A histidine on a loop of the target is the landmark of this site: both interface helices of the starting 63-residue minibinder gather around it, while a neighboring lysine-rich helix offers further contacts. The target is a HicA family addiction module toxin from the Parcubacteria group. All structures and binding outcomes here are computed predictions, not measurements.

Target sequence: MSNDIKHKDLYLKLGNIKRAEEWLKAAETLNLRICGGGKHPYTIRDPKKPDDNGKGSLIAVIQTTLHKTINQKIFKEILKFGIPEEDIWRALDLL

Starting binder: MKKFKTIEDLFWEFLDENEEAFQAFLARAKAEGITDEEIDEILKKKFYEWLEKNGLLEWYRAQ

Structure prediction before any mutation:
């Protein structure tokens, strides 16, 4: 369980995010770059590296089938990138 | 595998190492109506099997 999450109740309920589009909307609100789709999972990427589609720009993979643990991983990867926790919750429309 | 990691870190390594199988399992389980709680129980069991296969289970229990 993460030590640094302030809203632990929301973190534990991340299984309620069922569709990739909820993450894509959040990524747009956070001004993060979105790649992929079609036959490939969506990815969230560093907007300051617009030409890098490799590992160097990757923040998170939005897996095709979502589950609580996957959503928790995505959340933590965005947090590790440096986005304040509260901004992530607001982008998900959960604050 | 590097130094000692949190349980959460190890679980995400387990998922990453088995990404394709995990996605196929999730898709089938949700289509069959298996609950998220049942899915979590199955994943916990598979995670412990993965820990044992990788020689990490005894180490994990000692932490």
């Amino acid at each position: 369980m993460s030590n640094d999450i302030k809203h632990k109740d929301l973190y534990l309920k991340l299984g309620n995010i069922k569709r990739a589009e909820e993450w894509l909307k959040a990524a747009e609100t956070l001004n993060l770059r979105i790649c992929g789709g079609g036959k490939h999972p969506y990815t969230i990427r560093d907007p300051k590296k617009p030409d890098d589609n490799g590992k160097g720009s990757l923040i998170a993979v939005i897996q095709t089938t979502l589950h609580k643990t996957i959503n928790q991983k995505i959340f933590k990867e965005i947090l590790k990138f440096g986005i304040p926790e509260e901004d992530i919750w607001r982008a998900l429309d959960l604050l | 595998m590097k130094k000692f990691k949190t349980i959460e870190d190890l679980f995400w390594e387990f998922l990453d190492e088995n990404e394709e199988a995990f996605q196929a399992f999730l898709a089938r389980a949700k289509a069959e109506g298996i609950t998220d709680e049942e899915i979590d129980e199955i994943l916990k069991k598979k995670f412990y099997e993965w820990l044992e296969k990788n020689g990490l289970l005894e180490w994990y229990r000692a932490q």

Binder helix 1 runs from target K76 and K73 to the loop carrying Q63, T65 and that histidine, H67. Helix 2 meets target K18, H67 and K68. Each step changes the parent sequence, meaning the best binder so far.

## Step 1: D16Q, K30N

D16Q with K30N: a much worse predicted binder. In helix 1, D16 forms a salt bridge with target K73, and K30 rests on target T65 near the like-charged K18. Both changes remove a charge, but the variant has no reliable pose, and their effects cannot be separated.

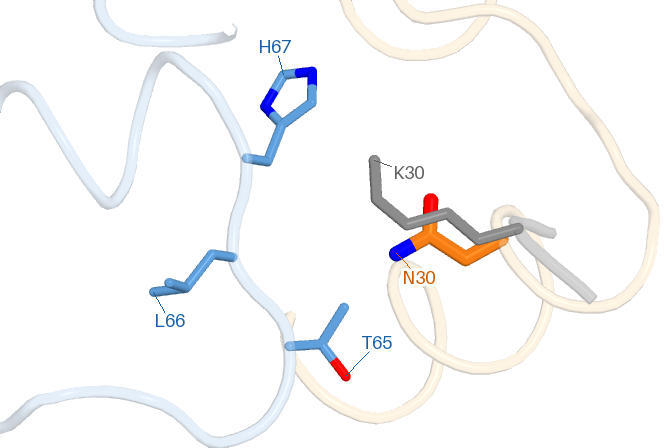
K30N near target T65, L66 and H67, with the old side chain gray, the new one orange and target residues blue. Each close-up shows one of several predicted models, with close polar atoms joined by dashes; only those that persist from model to model count as bonds in the text.

## Step 2: E8V, D40L

With E8V and D40L, predicted binding weakens sharply. Binder E8 hydrogen-bonds to target Y11 and pairs with K76, while binder D40 does the same with target H67 and K68. Hydrocarbon side chains can supply neither interaction, which probably loosens both ends of the interface.

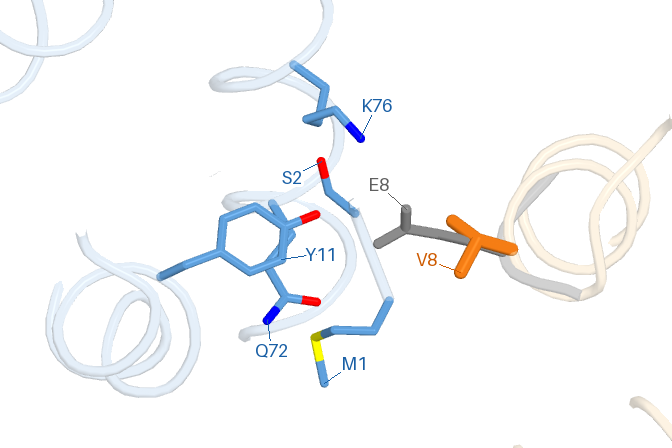
E8V laid onto the parent's pose, near target Y11, Q72 and K76.

## Step 3: L26I

Applied to this binder, L26I is predicted to be highly detrimental to binding. L26, in helix 1, lies against target T65 and H67, and the variant finds no convincing placement. Isoleucine branches closer to the backbone, a shape that may fit poorly among the present neighbors.

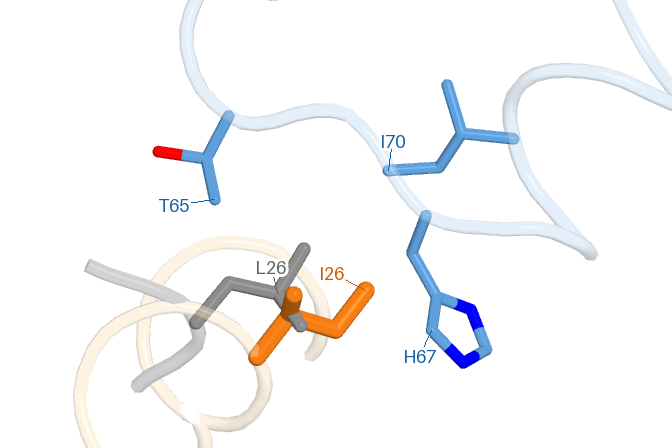
L26I beside target T65, H67 and I70.

## Step 4: A27L

Relative to the parent sequence, A27L seems to leave modelled complex formation about the same. Both side chains only graze target T65 from helix 1, so the added bulk apparently finds little to cover. The change is not kept.

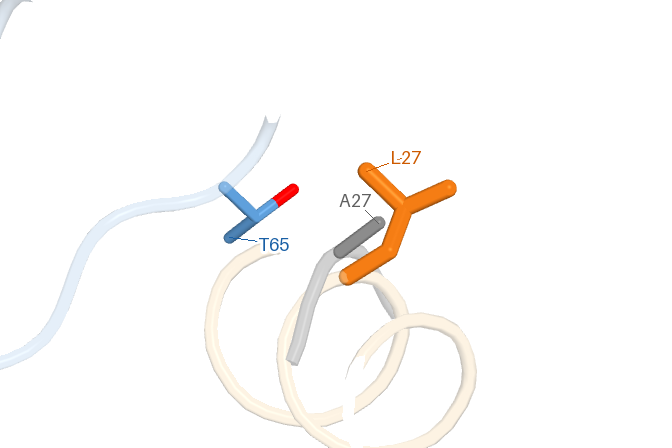
A27L beside target T65.

## Step 5: K30M

K30M: a far worse binder in the prediction. Methionine retains a long side chain that could meet target T65 and removes the charge near target K18, yet no dependable pose results. The parent's contacts do not explain so large a loss.

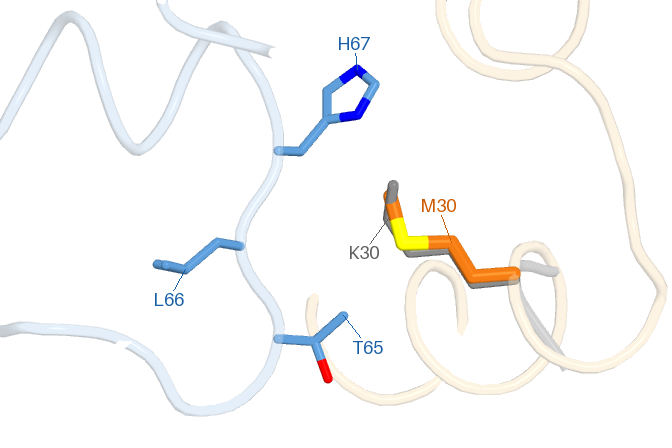
K30M overlaid on the parent's pose, near target T65, L66 and H67.

## Step 6: W12R, K30Q, I39L

With W12R, K30Q and I39L, computed binding weakens greatly. Binder W12 lies against target K73 and K76, where arginine would plausibly be repelled. The variant also loses the binder's K30 and reshapes I39, which touches target H67, so the cause remains open.

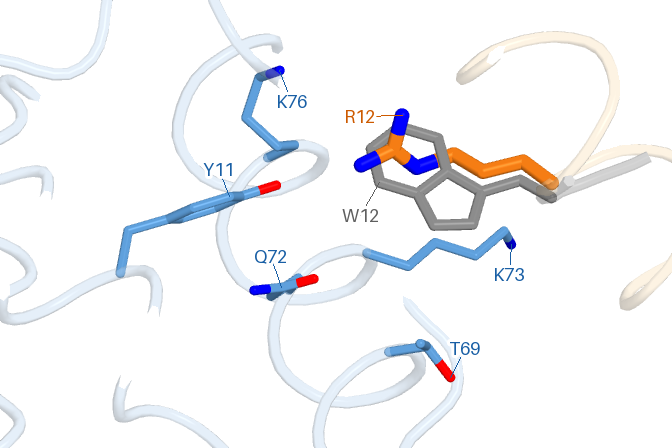
W12R laid onto the parent's pose, near target Q72, K73 and K76.

## Step 7: K5P

K5P is predicted to be neutral for binding the target. This binder loop position makes no lasting target contact as either lysine or proline. The starting design remains the parent sequence.

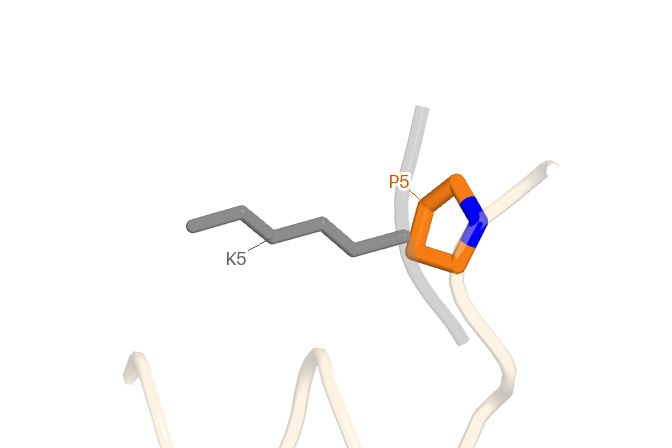
K5P, with no target residue close enough to draw.

## Step 8: E8M, L15I, D36A

Relative to the parent sequence, E8M, L15I and D36A seem to strongly disfavor the modelled complex. Binder E8 and D36 form salt bridges with target K76 and K18 respectively, whereas binder L15 only brushes target T69. Losing both acids is a plausible cause, though no change is isolated.

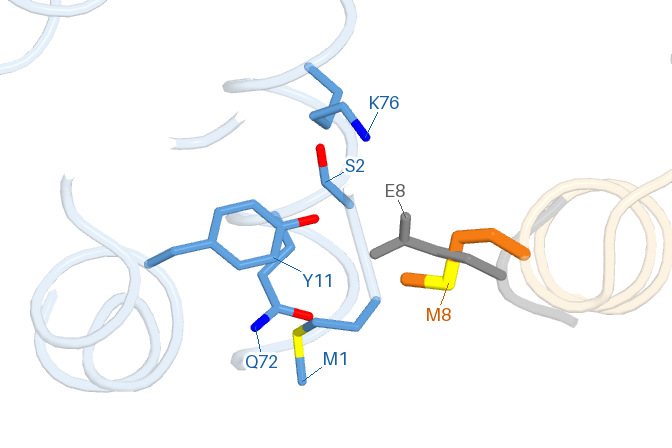
E8M overlaid on the parent's pose, near target Y11, Q72 and K76.

## Step 9: Q23D, D36V, I39F

Q23D, D36V and I39F: a much poorer predicted binder. Binder Q23 touches target Q63 and hydrogen-bonds to the T65 backbone, while binder D36 and I39 sit against target H67. A new charge by the loop, a lost salt bridge or crowding of the histidine could each contribute.

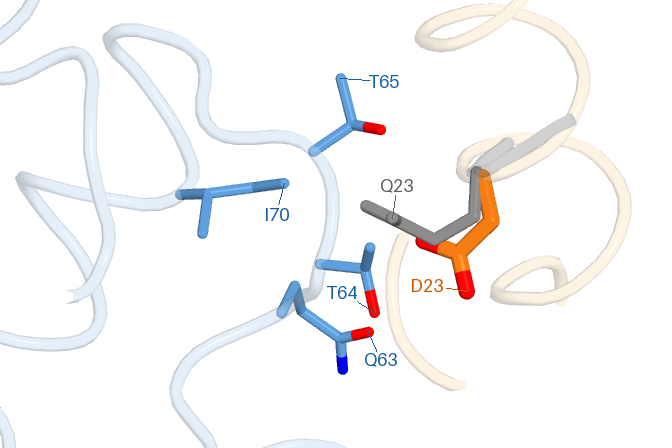
Q23D laid onto the parent's pose, near target Q63, T65 and I70.

## Step 10: E19A, Q23K, L26F

With E19A, Q23K and L26F, expected binding falls steeply. All three positions face the target loop from helix 1, with E19 hydrogen-bonded to target Q63. Alanine gives up that reach, lysine brings positive charge toward a lysine-rich surface, and phenylalanine may be too bulky beside target H67.

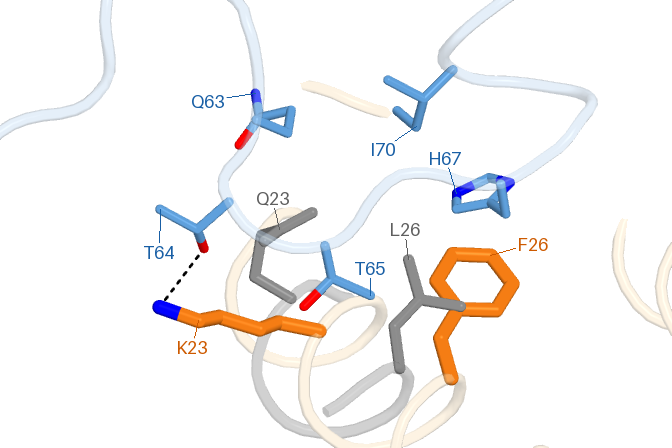
L26F and Q23K near target Q63, T65, H67 and I70.

## Step 11: F22M, A27F, K30D

Applied together, F22M, A27F and K30D are predicted to be very detrimental to binding. Binder F22 contacts target I70 in the parent, but the variant cannot be placed reliably. Since replacing K30 alone is damaging in step 5, its loss may suffice here.

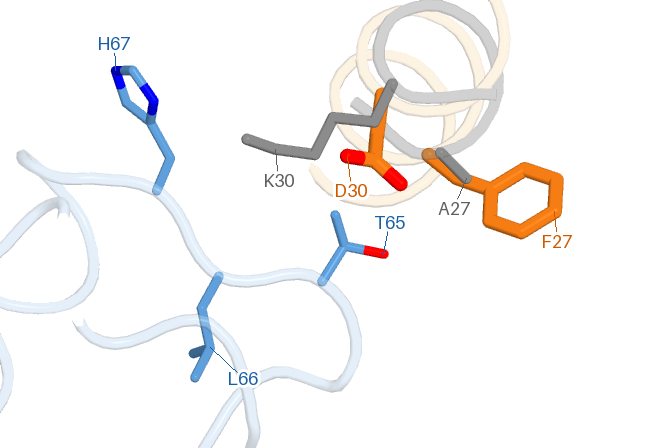
K30D and A27F near target T65, L66 and H67.

## Step 12: D16E, E19D

Compared with the parent sequence, D16E and E19D appear to heavily disfavor complex formation in the model. Both charges survive, but the acid facing target K73 lengthens and the one facing target Q63 shortens. This suggests that reach matters at one or both positions.

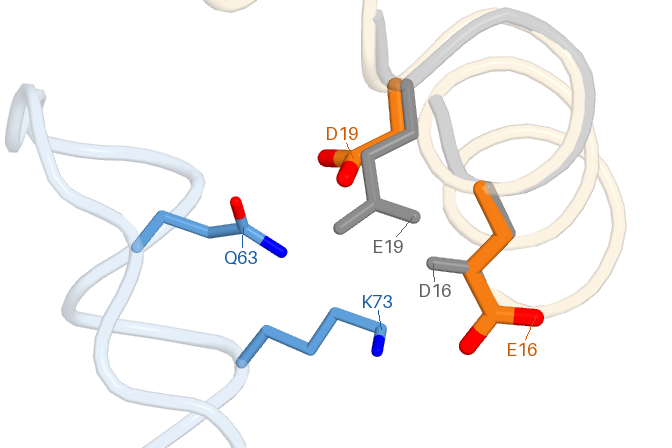
E19D and D16E overlaid on the parent's pose, near target Q63 and K73.

## Step 13: W12V, D36Y, D40H

W12V, D36Y and D40H: a far weaker binder by prediction. Valine offers target K73 and K76 much less surface than tryptophan does, and helix 2 loses the acids that pair with target K18 and K68. Either loss could account for the lack of a credible pose.

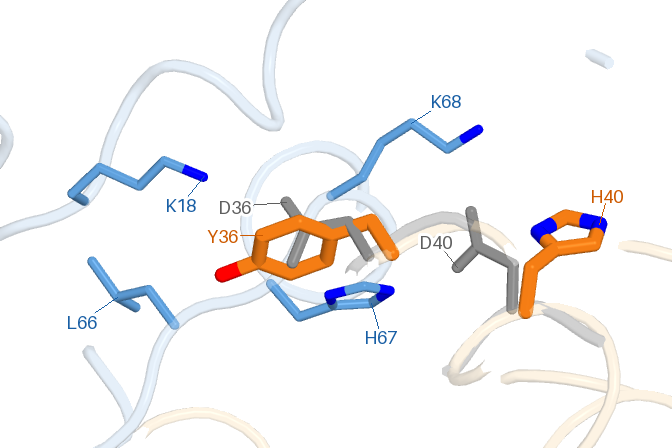
D36Y and D40H laid onto the parent's pose, near target K18, H67 and K68.

## Step 14: Q23H

With Q23H, modelled binding weakens severely, and the starting design stays the parent. A rigid, polar ring may be unable to settle against target Q63 and T65 as glutamine does, though there is no trustworthy pose to confirm this.

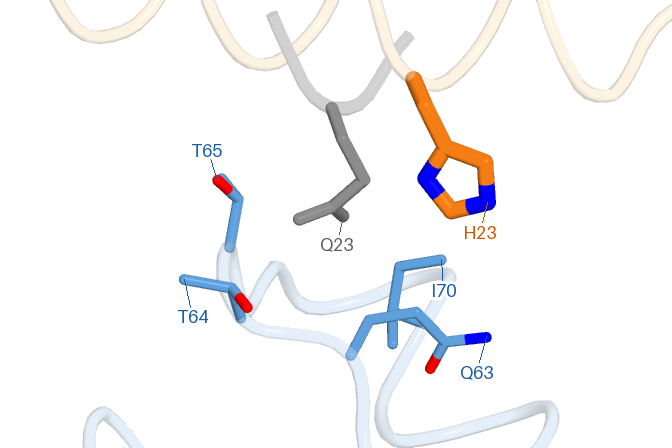
Q23H near target Q63, T65 and I70.

## Step 15: W12F, Q23L

Applied to this binder, W12F and Q23L are predicted to be beneficial for binding, and both are carried forward. F12 keeps the contacts with target K73 and K76 and adds Q72. L23 still touches target Q63 but gives up the hydrogen bond to the T65 backbone, so that bond appears dispensable.

Elsewhere, binder K30 gains a hydrogen bond to the target L66 backbone, and binder E19 eases away from target Q63. The smaller ring, the nonpolar leucine or both may help helix 1 seat itself.

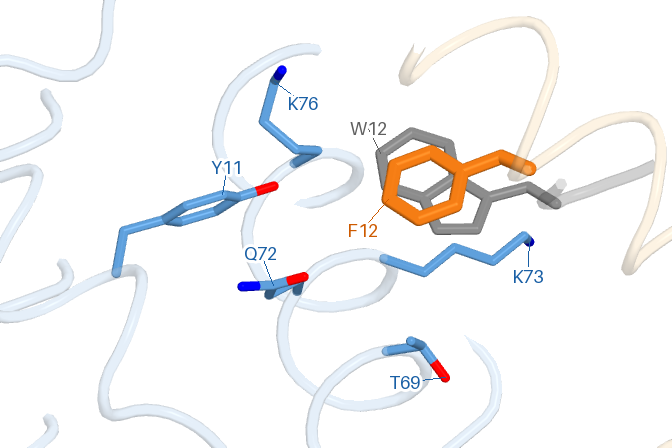
W12F near target Q72, K73 and K76.

## Step 16: L26I

Relative to the new parent sequence, L26I seems to strongly disfavor the predicted complex and is not kept. L26 touches target T65, H67 and I70, whereas I26 misses T65. Binder K30 also loses a hydrogen bond to target H67. New contacts from binder F22 to target T69 and binder L23 to target I70 apparently do not offset the looser hold on the loop.

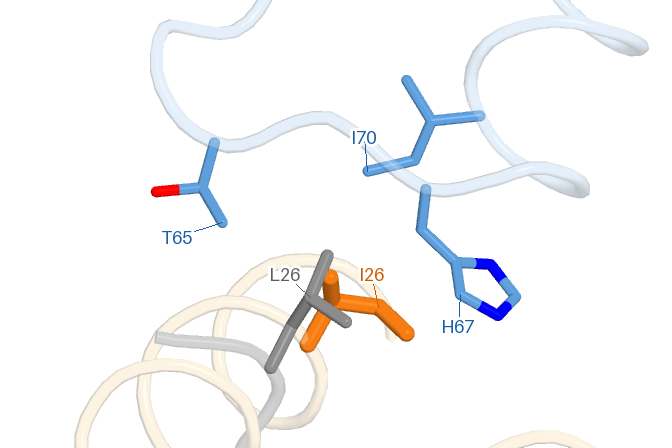
L26I beside target T65, H67 and I70.

## Step 17: L15R, L23S, L26W

L15R, L23S and L26W: a much worse computed binder, with no reliable pose. Arginine adds charge near target T69, serine offers little surface to target Q63, and tryptophan may overfill the space by target H67. Any of these could be responsible.

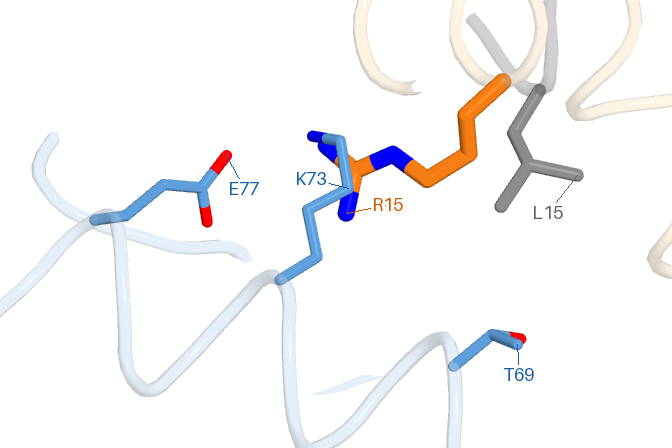
L15R overlaid on the parent's pose, near target T69, K73 and E77.

## Step 18: E19M

With E19M, predicted binding improves, and the change joins the parent sequence. E19 only skims target Q63 at this point, whereas methionine packs against it. Binder L15 and L43 gain contact with target T69, and binder D9 gains a salt bridge with target K80, although binder K30 loses its hydrogen bonds to target L66 and H67. A flexible, nonpolar side chain probably suits this spot better than an unpaired acid.

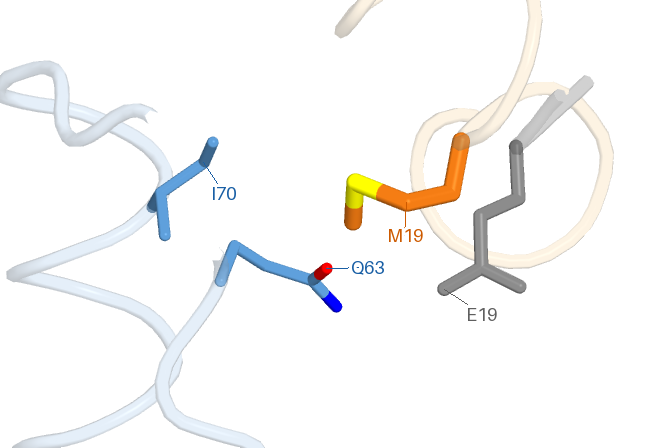
E19M beside target Q63 and I70.

## Step 19: K3Q, F22L, L26I

Together, K3Q, F22L and L26I are predicted to benefit binding, and all are kept. Binder loop position 3 has no stable target contact before or after. L22 gives up the phenylalanine's contact with target I70, while I26 retains target T65 and H67. Binder M19 now reaches target I70 and K73, and binder L15 also meets K73, as binder K30 and L43 leave target T65 and T69 respectively.

L26I alone is strongly unfavorable in steps 3 and 16, so its effect appears to depend on context. The smaller L22, or the M19 already present, may accommodate it, but no variant separates these explanations.

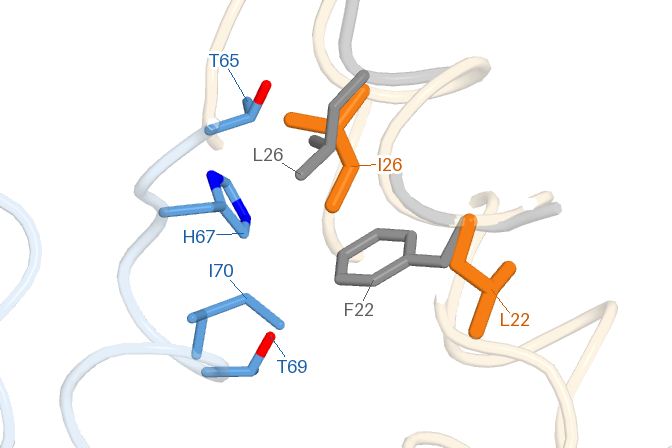
L26I and F22L near target T65, H67, T69 and I70.

## What the target wants

The best design comes from step 19 and is predicted to bind far better than the start. It carries K3Q, W12F, E19M, F22L, Q23L and L26I.

Final binder: MKQFKTIEDLFFEFLDENMEALLAFIARAKAEGITDEEIDEILKKKFYEWLEKNGLLEWYRAQ

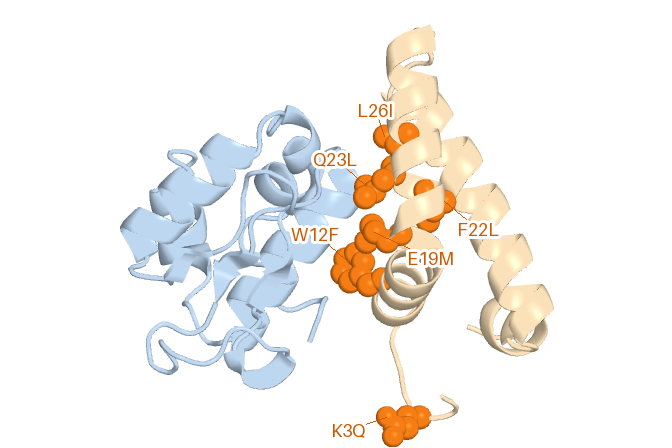
The final complex, with the target pale blue, the binder pale orange and side chains that differ from the start as orange spheres.

The predictions favor a nonpolar stripe along binder helix 1. F11 and L15 cover target T69, and aromatic F12 lies along target Q72, K73 and K76, whose side chains offer hydrocarbon stems. Binder M19 and L23 share target Q63 and I70, while medium-sized aliphatic residues at binder positions 26 and 39 flank target H67.

Around this stripe, they favor acids facing lysines: binder E8, D16, D36 and D40 pair with target K76, K73, K18 and K68 respectively. Every variant altering one fares far worse, although none is changed alone. Binder K30 is also worth keeping, even though its final contacts do not show why.

The predictions argue against histidine at binder position 23 and, less certainly because the changes come in groups, against new positive charges on the stripe or large rings at 26 and 39. Even a conservative swap at position 26 needs to be judged together with its neighbors.